# Mutating a nanobody against a bacterial N-acetyltransferase

The binder covered a patch of a bacterial N-acetyltransferase made up of a β-strand with an acidic end, a neighbouring helix and residues near the N-terminus. It was a 125-residue nanobody, and it reached this surface through its CDR3 loop. All structures and effects described here came from computational prediction, not measurement, and real binding may differ.

Target sequence: MLPADLSATAVVHRSAFARQKLSIEWLTATLNAHPRFLCYLAEEQGKVVGYILWAQKSGFRDQVVLELDQIAVLPDLRGQGVGRALIDQSLPMVKAALAQQGSTLKHIVVSTRADNHAQRLYRDAFGAAVVATISDLYSADEVFMVARNTPL

Starting nanobody: QVQLQESGGGLVQAGGSLRLSCAASGHTSSIDRIGWFRQAPGKEREFVGAIKWSDGSASYADSVKDRFTISRDNAKNTVYLEMNNLKPEDTAVYYCAAQGKIRVRNYDGNGYAYWGQGTQVTVSS

Backbone model:
């Protein structure tokens, strides 16, 4: 993700997170936090169709716990493999970026609503499993998922 | 999702010819382009050429443009690099790489997400 991509990426953010405000400002702040956040986008025929934000949850350590902070896909392109492509293609790039800082990937963590179908995506793409459920955290139950000692 | 395997490397005399193969497997319908790259000892990896999966149109680096040809066999999910009039400067490990129709990128990526393990080409005087 480059500064020039922010306007197109903000369209994806607004469409995926309809209750949130200031999409450009939020994405700009996230991009400027590099390498604490590692930001990737998906293109199809030159159009931005999705993005993924990875966060170094544990800080800049030798063995990093990585968080999937956000993943978003344009609504009309959902169910077409964009979310899976974002994960599968960006994780090797994240591992390379961590190696440049002298780090390895230990665990991947992600939280989502208990009723969210994204759990299947995280399980299938990087082997995440539910390790805790917090009842009524925001507006519904939230699950915390962990992929331990993630292979390439 | 996409696995690539190069073959056909070896030792060849200067002025000779060699054909490399890149066999694609897995989710091959998601491929947009196959590129060829090479890395000589002590040098950075460089682009050699690429072919568009759908129509077979190819592009080449200037250093190889008149000597190398890239082609695709639609039935075998295989891309070929034909190298003619080989020079000692062509000695390198050759890699094929794939760019998806859904291309994921960051600051520095050229969008080649899938890589083969490489095949050695050695051109003797």
């Amino acid at each position: 993700m480059l500064p020039a991509d922010l306007s197109a990426t903000a369209v994806v953010h607004r469409s995926a997170f309809a209750r949130q405000k200031l999409s450009i400002e939020w994405l700009t702040a996230t991009l400027n936090a590099h390498p604490r956040f590692l930001c990737y986008l998906a293109e199809e025929q030159g159009k931005v169709v999705g993005y993924i934000l990875w966060a170094q949850k544990s800080g800049f350590r030798d063995q990093v716990v990585l968080e999937l902070d956000q993943i978003a896909v344009l609504p009309d392109l959902r169910g077409q493999g964009v979310g899976r492509a974002l994960i599968d293609q960006s994780l090797p790039m994240v591992k390379a970026a961590l190696a440049q800082q002298g780090s390895t990937l230990k665990h991947i963590v992600v939280s989502t609503r208990a009723d969210n179908h994204a759990q299947r995506l995280y399980r299938d793409a990087f082997g995440a499993a539910v390790v805790a459920t917090i009842s009524d955290l925001y507006s519904a139950d939230e699950v915390f998922m962990v992929a331990r000692n993630t292979p390439l | 999702q996409v696995q690539l395997q190069e073959s056909g490397g070896g030792l060849v005399q200067a002025g000779g010819s060699l054909r490399l193969s890149c066999a694609a497997s897995g989710h091959t319908s998601s491929i947009d382009r196959i590129g060829w790259f090479r890395q000589a000892p002590g040098k950075e990896r460089e682009f050699v050429g690429a072919i568009k999966w759908s129509d077979g149109s190819a592009s080449y680096a200037d250093s190889v443009k008149d000597r190398f040809t890239i082609s695709r066999d639609n039935a075998k999910n295989t891309v070929y690099l034909e190298m003619n009039n080989l020079k000692p400067e062509d000695t390198a490990v050759y890699y094929c790489a794939a760019q998806g129709k859904i291309r994921v990128r960051n600051y520095d990526g050229n969008g080649y997400a899938y890589w083969g393990q490489g095949t050695q080409v050695t051109v003797s005087s």

Numbering runs sequentially along each chain and follows no antibody scheme.

At the start, binder Arg103 and Arg105 paired their backbones with target Glu43 and Leu41, respectively. Both formed salt bridges with target Glu43, and Arg105 also bridged to target Asp5. Binder Ile102, Val104 and Ala113 lay against the helix, while binder Asn106 rested on target Tyr40 and binder Tyr107 on target Leu2 and His34. Each mutant was made from the working design, meaning the best design up to that point.

## The flanks of the paired strand

The first mutant had methionine in place of binder Gly100, which had no steady contact with the target. This variant was predicted to bind more tightly than the starting nanobody and became the working design. Met100 lay against target Gln89, probably covering helix surface that glycine could not reach.

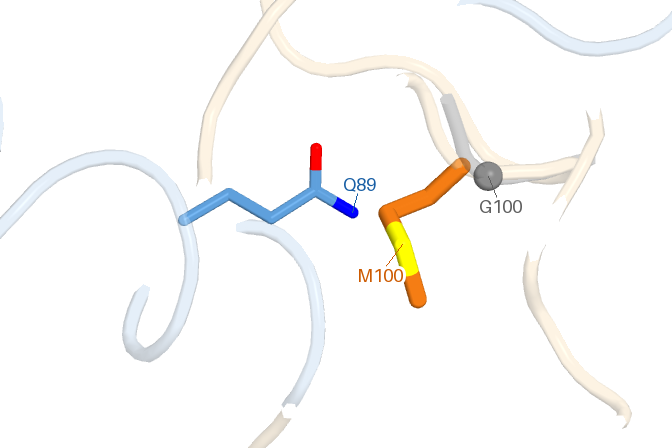
Methionine in place of binder Gly100 beside target Gln89, with the old residue in gray, the new one in orange and the target in blue. Here and below, any dashes link polar atoms that lie close in one sampled model; the text goes by what most predictions agree on, which may be fewer bonds.

Next came arginine in place of binder Lys101, which grazed target Glu43 and Glu44, and serine in place of binder Tyr114, which rested on target Gln89. Against the working design, the prediction was worse, and neither was kept. Arg101 gained a salt bridge to target Glu44 and a hydrogen bond to the backbone of target Gln80. However, binder positions 100 and 114 both left target Gln89, and binder Arg103 lost its salt bridge. These losses may have outweighed the gains.

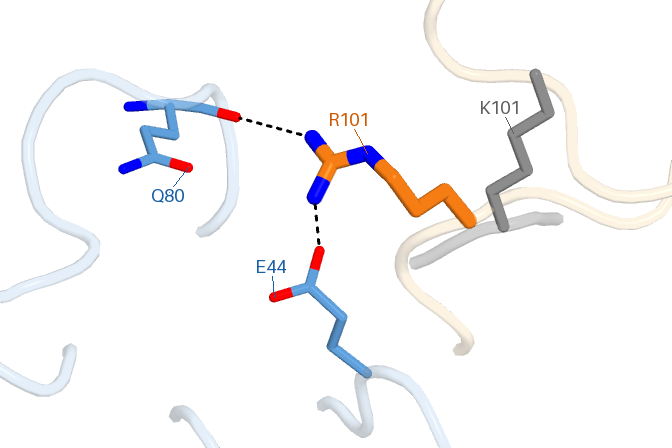
Arginine in place of binder Lys101, with target Glu44 and Gln80.

Valine was tried in place of binder Asp108, which only brushed target Leu2. The modelled interface was plausibly as stable as before, and the working design stood. Val108 made no lasting contact, suggesting that this position contributed little.

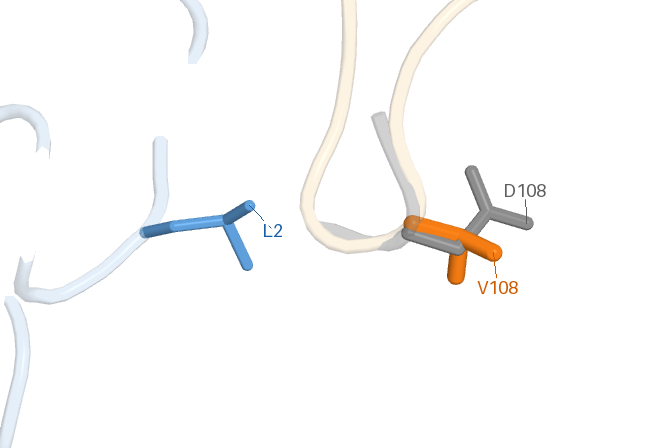
Valine in place of binder Asp108, with target Leu2.

Another mutant combined isoleucine in place of binder Lys101, at the fringe of target Glu43 and Glu44, with threonine in place of binder Tyr107. In the working design, that tyrosine touched target Leu31, His34, Leu38 and Cys39 and hydrogen-bonded to the backbone of target Phe37 and Cys39. The variant was predicted to bind about as tightly and was not adopted. Ile101 stayed at the fringe, and Thr107 touched only target Leu2. The contacts did not explain why losing so much cost so little.

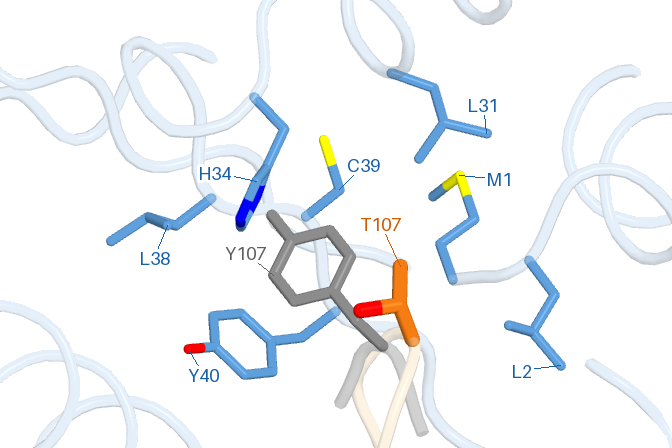
Threonine in place of binder Tyr107, with target residues including Leu2, Leu31, His34 and Cys39.

Arginine was then put in place of binder Met100, which lay on target Gln89. The computed comparison with the working design came out worse, so methionine stayed. Arg100 touched target Ala85 and formed a salt bridge with target Asp88, but the nanobody shifted. Binder Arg103 lost its salt bridge, while binder Ile102 and Val104 left target Ala85 and Ala42, respectively. The new charge pair may have pulled the loop out of a better fit.

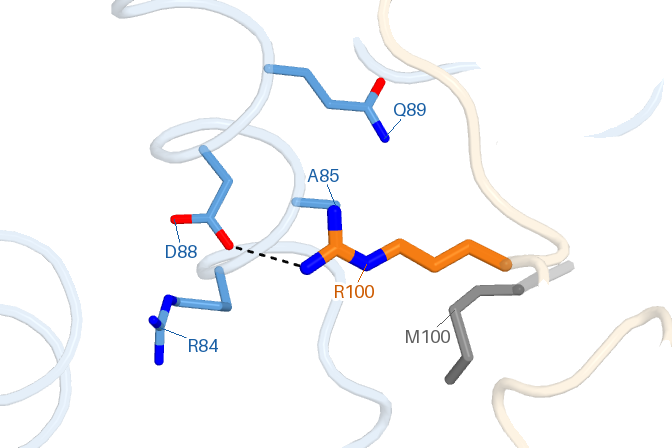
Arginine in place of binder Met100 near target Ala85, Asp88 and Gln89, with the old binder laid onto the new pose.

The next mutant restored glycine in place of binder Met100, the neighbour of target Gln89, and had leucine in place of binder Tyr107, which lay among target Leu31, His34, Leu38 and Cys39. The modelled interface was plausibly less stable, and the pair was dropped. Gly100 had no steady contact, Leu107 reached only target Leu2, and binder Asn106 lost a backbone hydrogen bond to target Met1. Given the first mutant, removing methionine was the likelier cause.

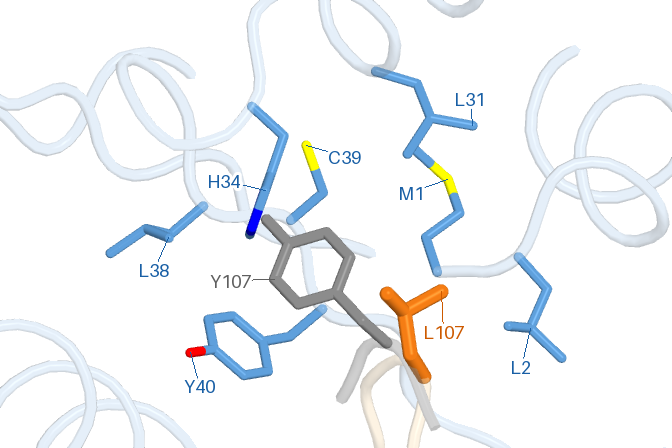
Leucine in place of binder Tyr107, with target residues including Leu2, Leu31, His34 and Leu38.

## Contacts with the helix and target Tyr40

Threonine went in place of binder Ile102, which sat on target Val82 and Ala85, along with asparagine in place of binder Tyr107 in the patch around target Leu31. Predicted binding was about as tight as that of the working design, which was retained. Asn107 only skimmed target Met1 and Leu2. Thr102 kept the helix contacts and added a hydrogen bond to target Glu44, so a smaller β-branched residue seemed acceptable there, at least in this pairing.

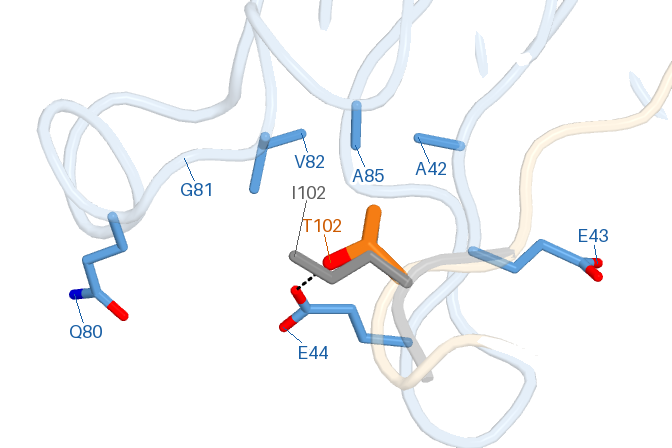
Threonine in place of binder Ile102, with target residues including Glu44, Val82 and Ala85.

The following mutant had threonine in place of binder Ala58, a CDR2 residue with no steady target contact, and glutamate in place of binder Asn106, which touched target Tyr40 and shared a backbone hydrogen bond with target Met1. Set against the working design, it was computed to be better, and both mutations were carried forward. Thr58 still made no steady contact, Glu106 kept only the contact with target Tyr40, and binder Tyr107 lost its hydrogen bond to target Cys39. The contacts did not account for the gain, and neither mutation could be credited alone.

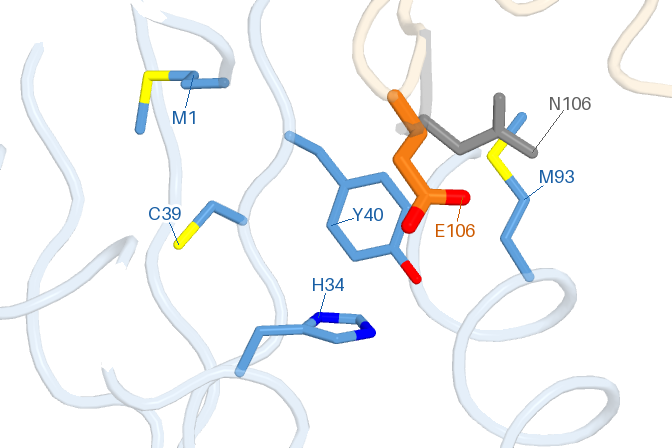
Glutamate in place of binder Asn106, with target residues including Met1, His34 and Tyr40.

Histidine in place of binder Ala113 was paired with aspartate in place of binder Tyr114. Both old residues leaned on target Gln89. The modelled interface was plausibly far less stable, and the mutant was set aside. His113 hydrogen-bonded to target Gln89, but binder Asp114 and Met100 no longer touched that residue, the nanobody moved, and binder Arg103 lost its salt bridge. Added bulk at 113 or loss of the ring at 114 could have unseated the loop.

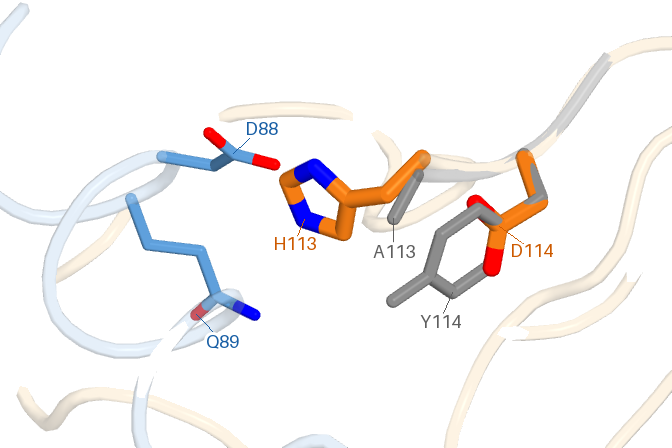
Histidine and aspartate in place of binder Ala113 and Tyr114 near target Asp88 and Gln89, with the old binder laid onto the new pose.

## The target strand and its surroundings

Glutamate was placed at binder Arg105, which formed salt bridges with target Asp5 and Glu43 and paired its backbone with target Leu41. This variant was predicted to bind far less tightly than the working design, so arginine stayed. The backbone bond survived, but the salt bridges vanished and Glu105 sat close to target Glu43. Attraction had probably turned into repulsion.

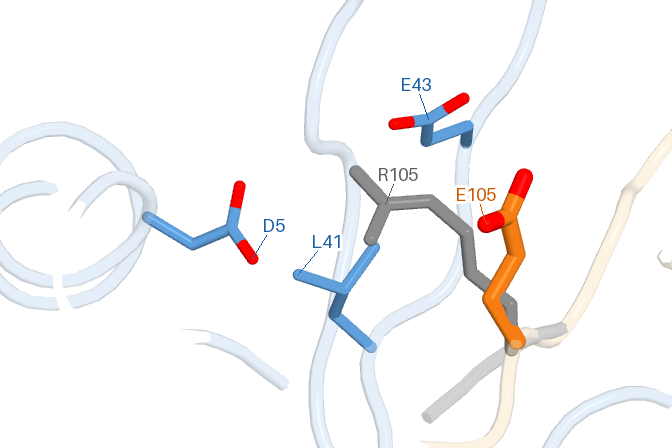
Glutamate in place of binder Arg105, with target Asp5, Leu41 and Glu43.

Leucine in place of binder Glu106, which rested on target Tyr40, came with glutamate in place of binder Tyr114, which rested on target Gln89. Relative to the working design, the prediction was far worse, and both were discarded. The nanobody could not be placed reliably on the target, so no contacts could be read. The result echoed earlier mutants lacking a ring at 114, although Leu106 may also have contributed.

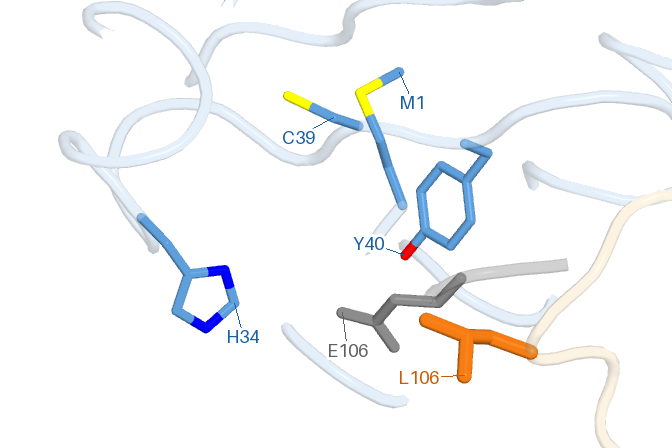
Leucine in place of binder Glu106, with target Met1, His34, Cys39 and Tyr40.

Phenylalanine was tried in place of binder Arg103, which held target Glu43 through a backbone hydrogen bond and a salt bridge. The resulting interface was modelled as plausibly less stable, and arginine was retained. Phe103 kept only the backbone bond, while binder Met100 and Val104 lost touch with target Gln89 and Ser90, respectively. The missing charge pair was the likely reason.

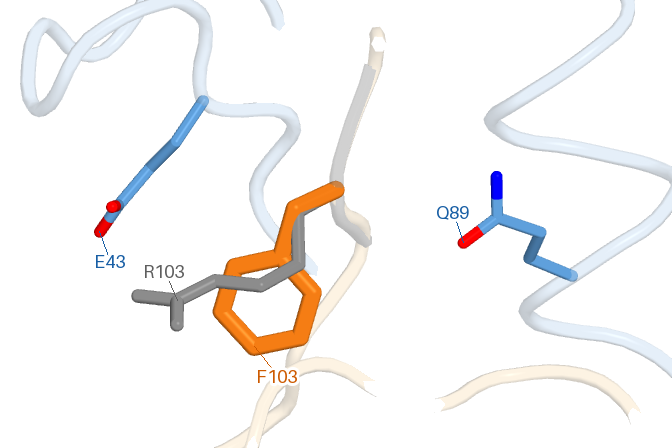
Phenylalanine in place of binder Arg103, with target Glu43 and Gln89.

The next mutant had isoleucine in place of binder Tyr107, by then touching target Met1, Leu2 and Leu31, and phenylalanine in place of binder Tyr114, on target Gln89. It was predicted to bind more tightly and became the working design. Ile107 settled against target Asp5, Leu31 and Leu41, and Phe114 stayed on target Gln89. The branched hydrocarbon may have suited the target leucines, and the hydroxyl at 114 appeared dispensable, but their separate effects were unresolved.

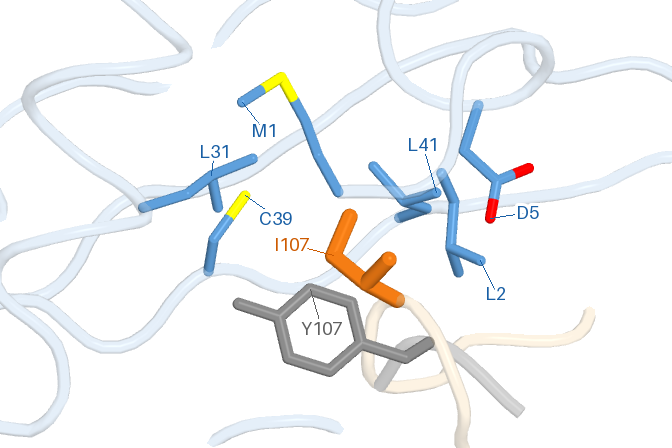
Isoleucine in place of binder Tyr107, with target residues including Asp5, Leu31 and Leu41.

Phenylalanine in place of binder Arg103, the partner of target Glu43, was then combined with tyrosine in place of binder Phe114, on target Gln89. The computed result was far worse than the working design, which stood. Phe103 lay against target Glu43 with the backbone bond but no salt bridge, Tyr114 still touched target Gln89, and binder Arg105 lost its packing against target Glu43. The drop exceeded that for Phe103 alone, hinting that phenylalanine was preferable at 114, though the two backgrounds also differed at 107.

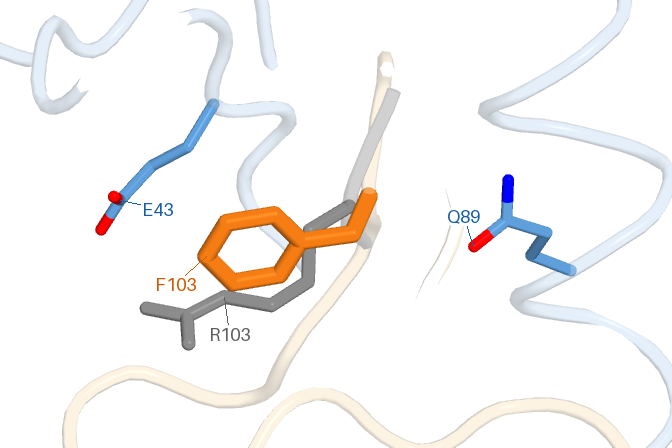
Phenylalanine in place of binder Arg103, drawn beside target Glu43 and Gln89.

Leucine was also tried in place of binder Arg103, with its salt bridge to target Glu43. The modelled interface was plausibly less stable, and the mutation was not kept. Leu103 preserved the backbone bond and lay against target Glu43, while binder Arg105 again lost its packing there. As with phenylalanine, a nonpolar side chain apparently could not replace the positive charge.

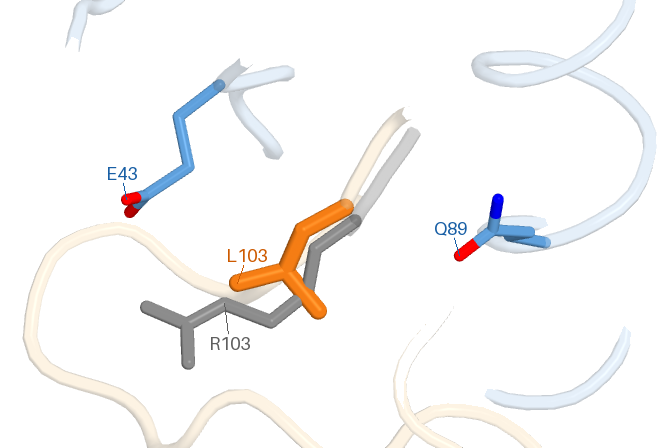
Leucine in place of binder Arg103, with target Glu43 and Gln89.

Arginine in place of binder Lys101, which grazed target Glu43 and Glu44, was paired with phenylalanine in place of binder Ile107, which touched target Asp5, Leu31 and Leu41. This variant was expected to bind about as tightly as the working design and was not adopted. Arg101 remained peripheral. Phe107 kept the isoleucine's contacts and added target Met1, Thr9, Cys39 and Tyr40, suggesting that broader contact here did not guarantee a gain.

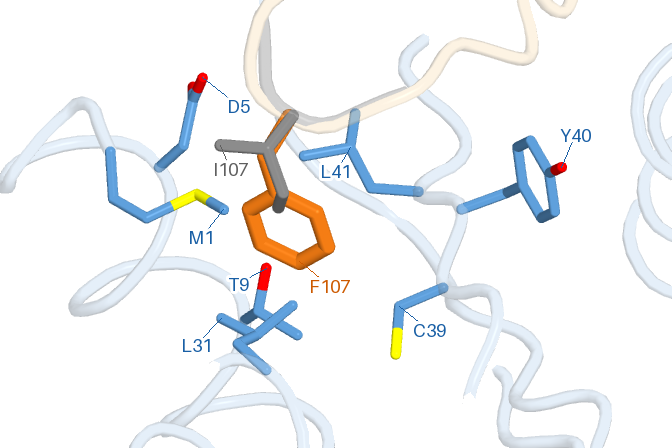
Phenylalanine in place of binder Ile107, with target residues including Asp5, Thr9, Leu31 and Leu41.

## The whole interface

The best design overall carried Thr58, Met100, Glu106, Ile107 and Phe114. It was predicted to be far better than the starting nanobody, with moderate confidence in its modelled interface.

Final nanobody: QVQLQESGGGLVQAGGSLRLSCAASGHTSSIDRIGWFRQAPGKEREFVGAIKWSDGSTSYADSVKDRFTISRDNAKNTVYLEMNNLKPEDTAVYYCAAQMKIRVREIDGNGYAFWGQGTQVTVSS

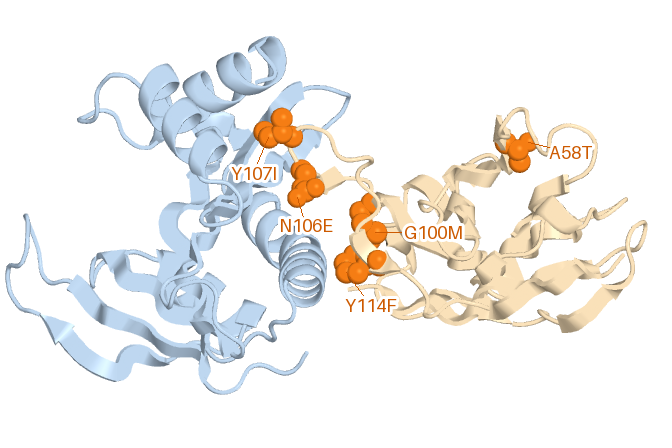
The final complex, with the target in pale blue, the binder in pale orange and the side chains that differ from the start as orange spheres.

The predictions favored a CDR3 that paired its backbone with the target strand and offered arginines at 103 and 105 to the acidic patch of target Glu43 and Asp5. Along the helix, they favored methionine at binder position 100 and an aromatic ring at 114, both against target Gln89, although 114 was never mutated alone. Binder Val104, never varied, sat between strand and helix, and the best design also kept β-branched Ile102 and small Ala113. Binder position 107 accepted several side chains, with isoleucine in the best combination, while 101 and 108 seemed to matter little. Binder Thr58 and Glu106 helped as a pair for no evident reason.

The predictions disfavored a negative charge at binder position 105, nonpolar residues at 103, glycine or arginine at 100, and every combination that put a small polar or acidic residue at 114. They also disfavored new salt bridges at the rim when these came at the cost of helix packing and the bridge from binder Arg103 to target Glu43.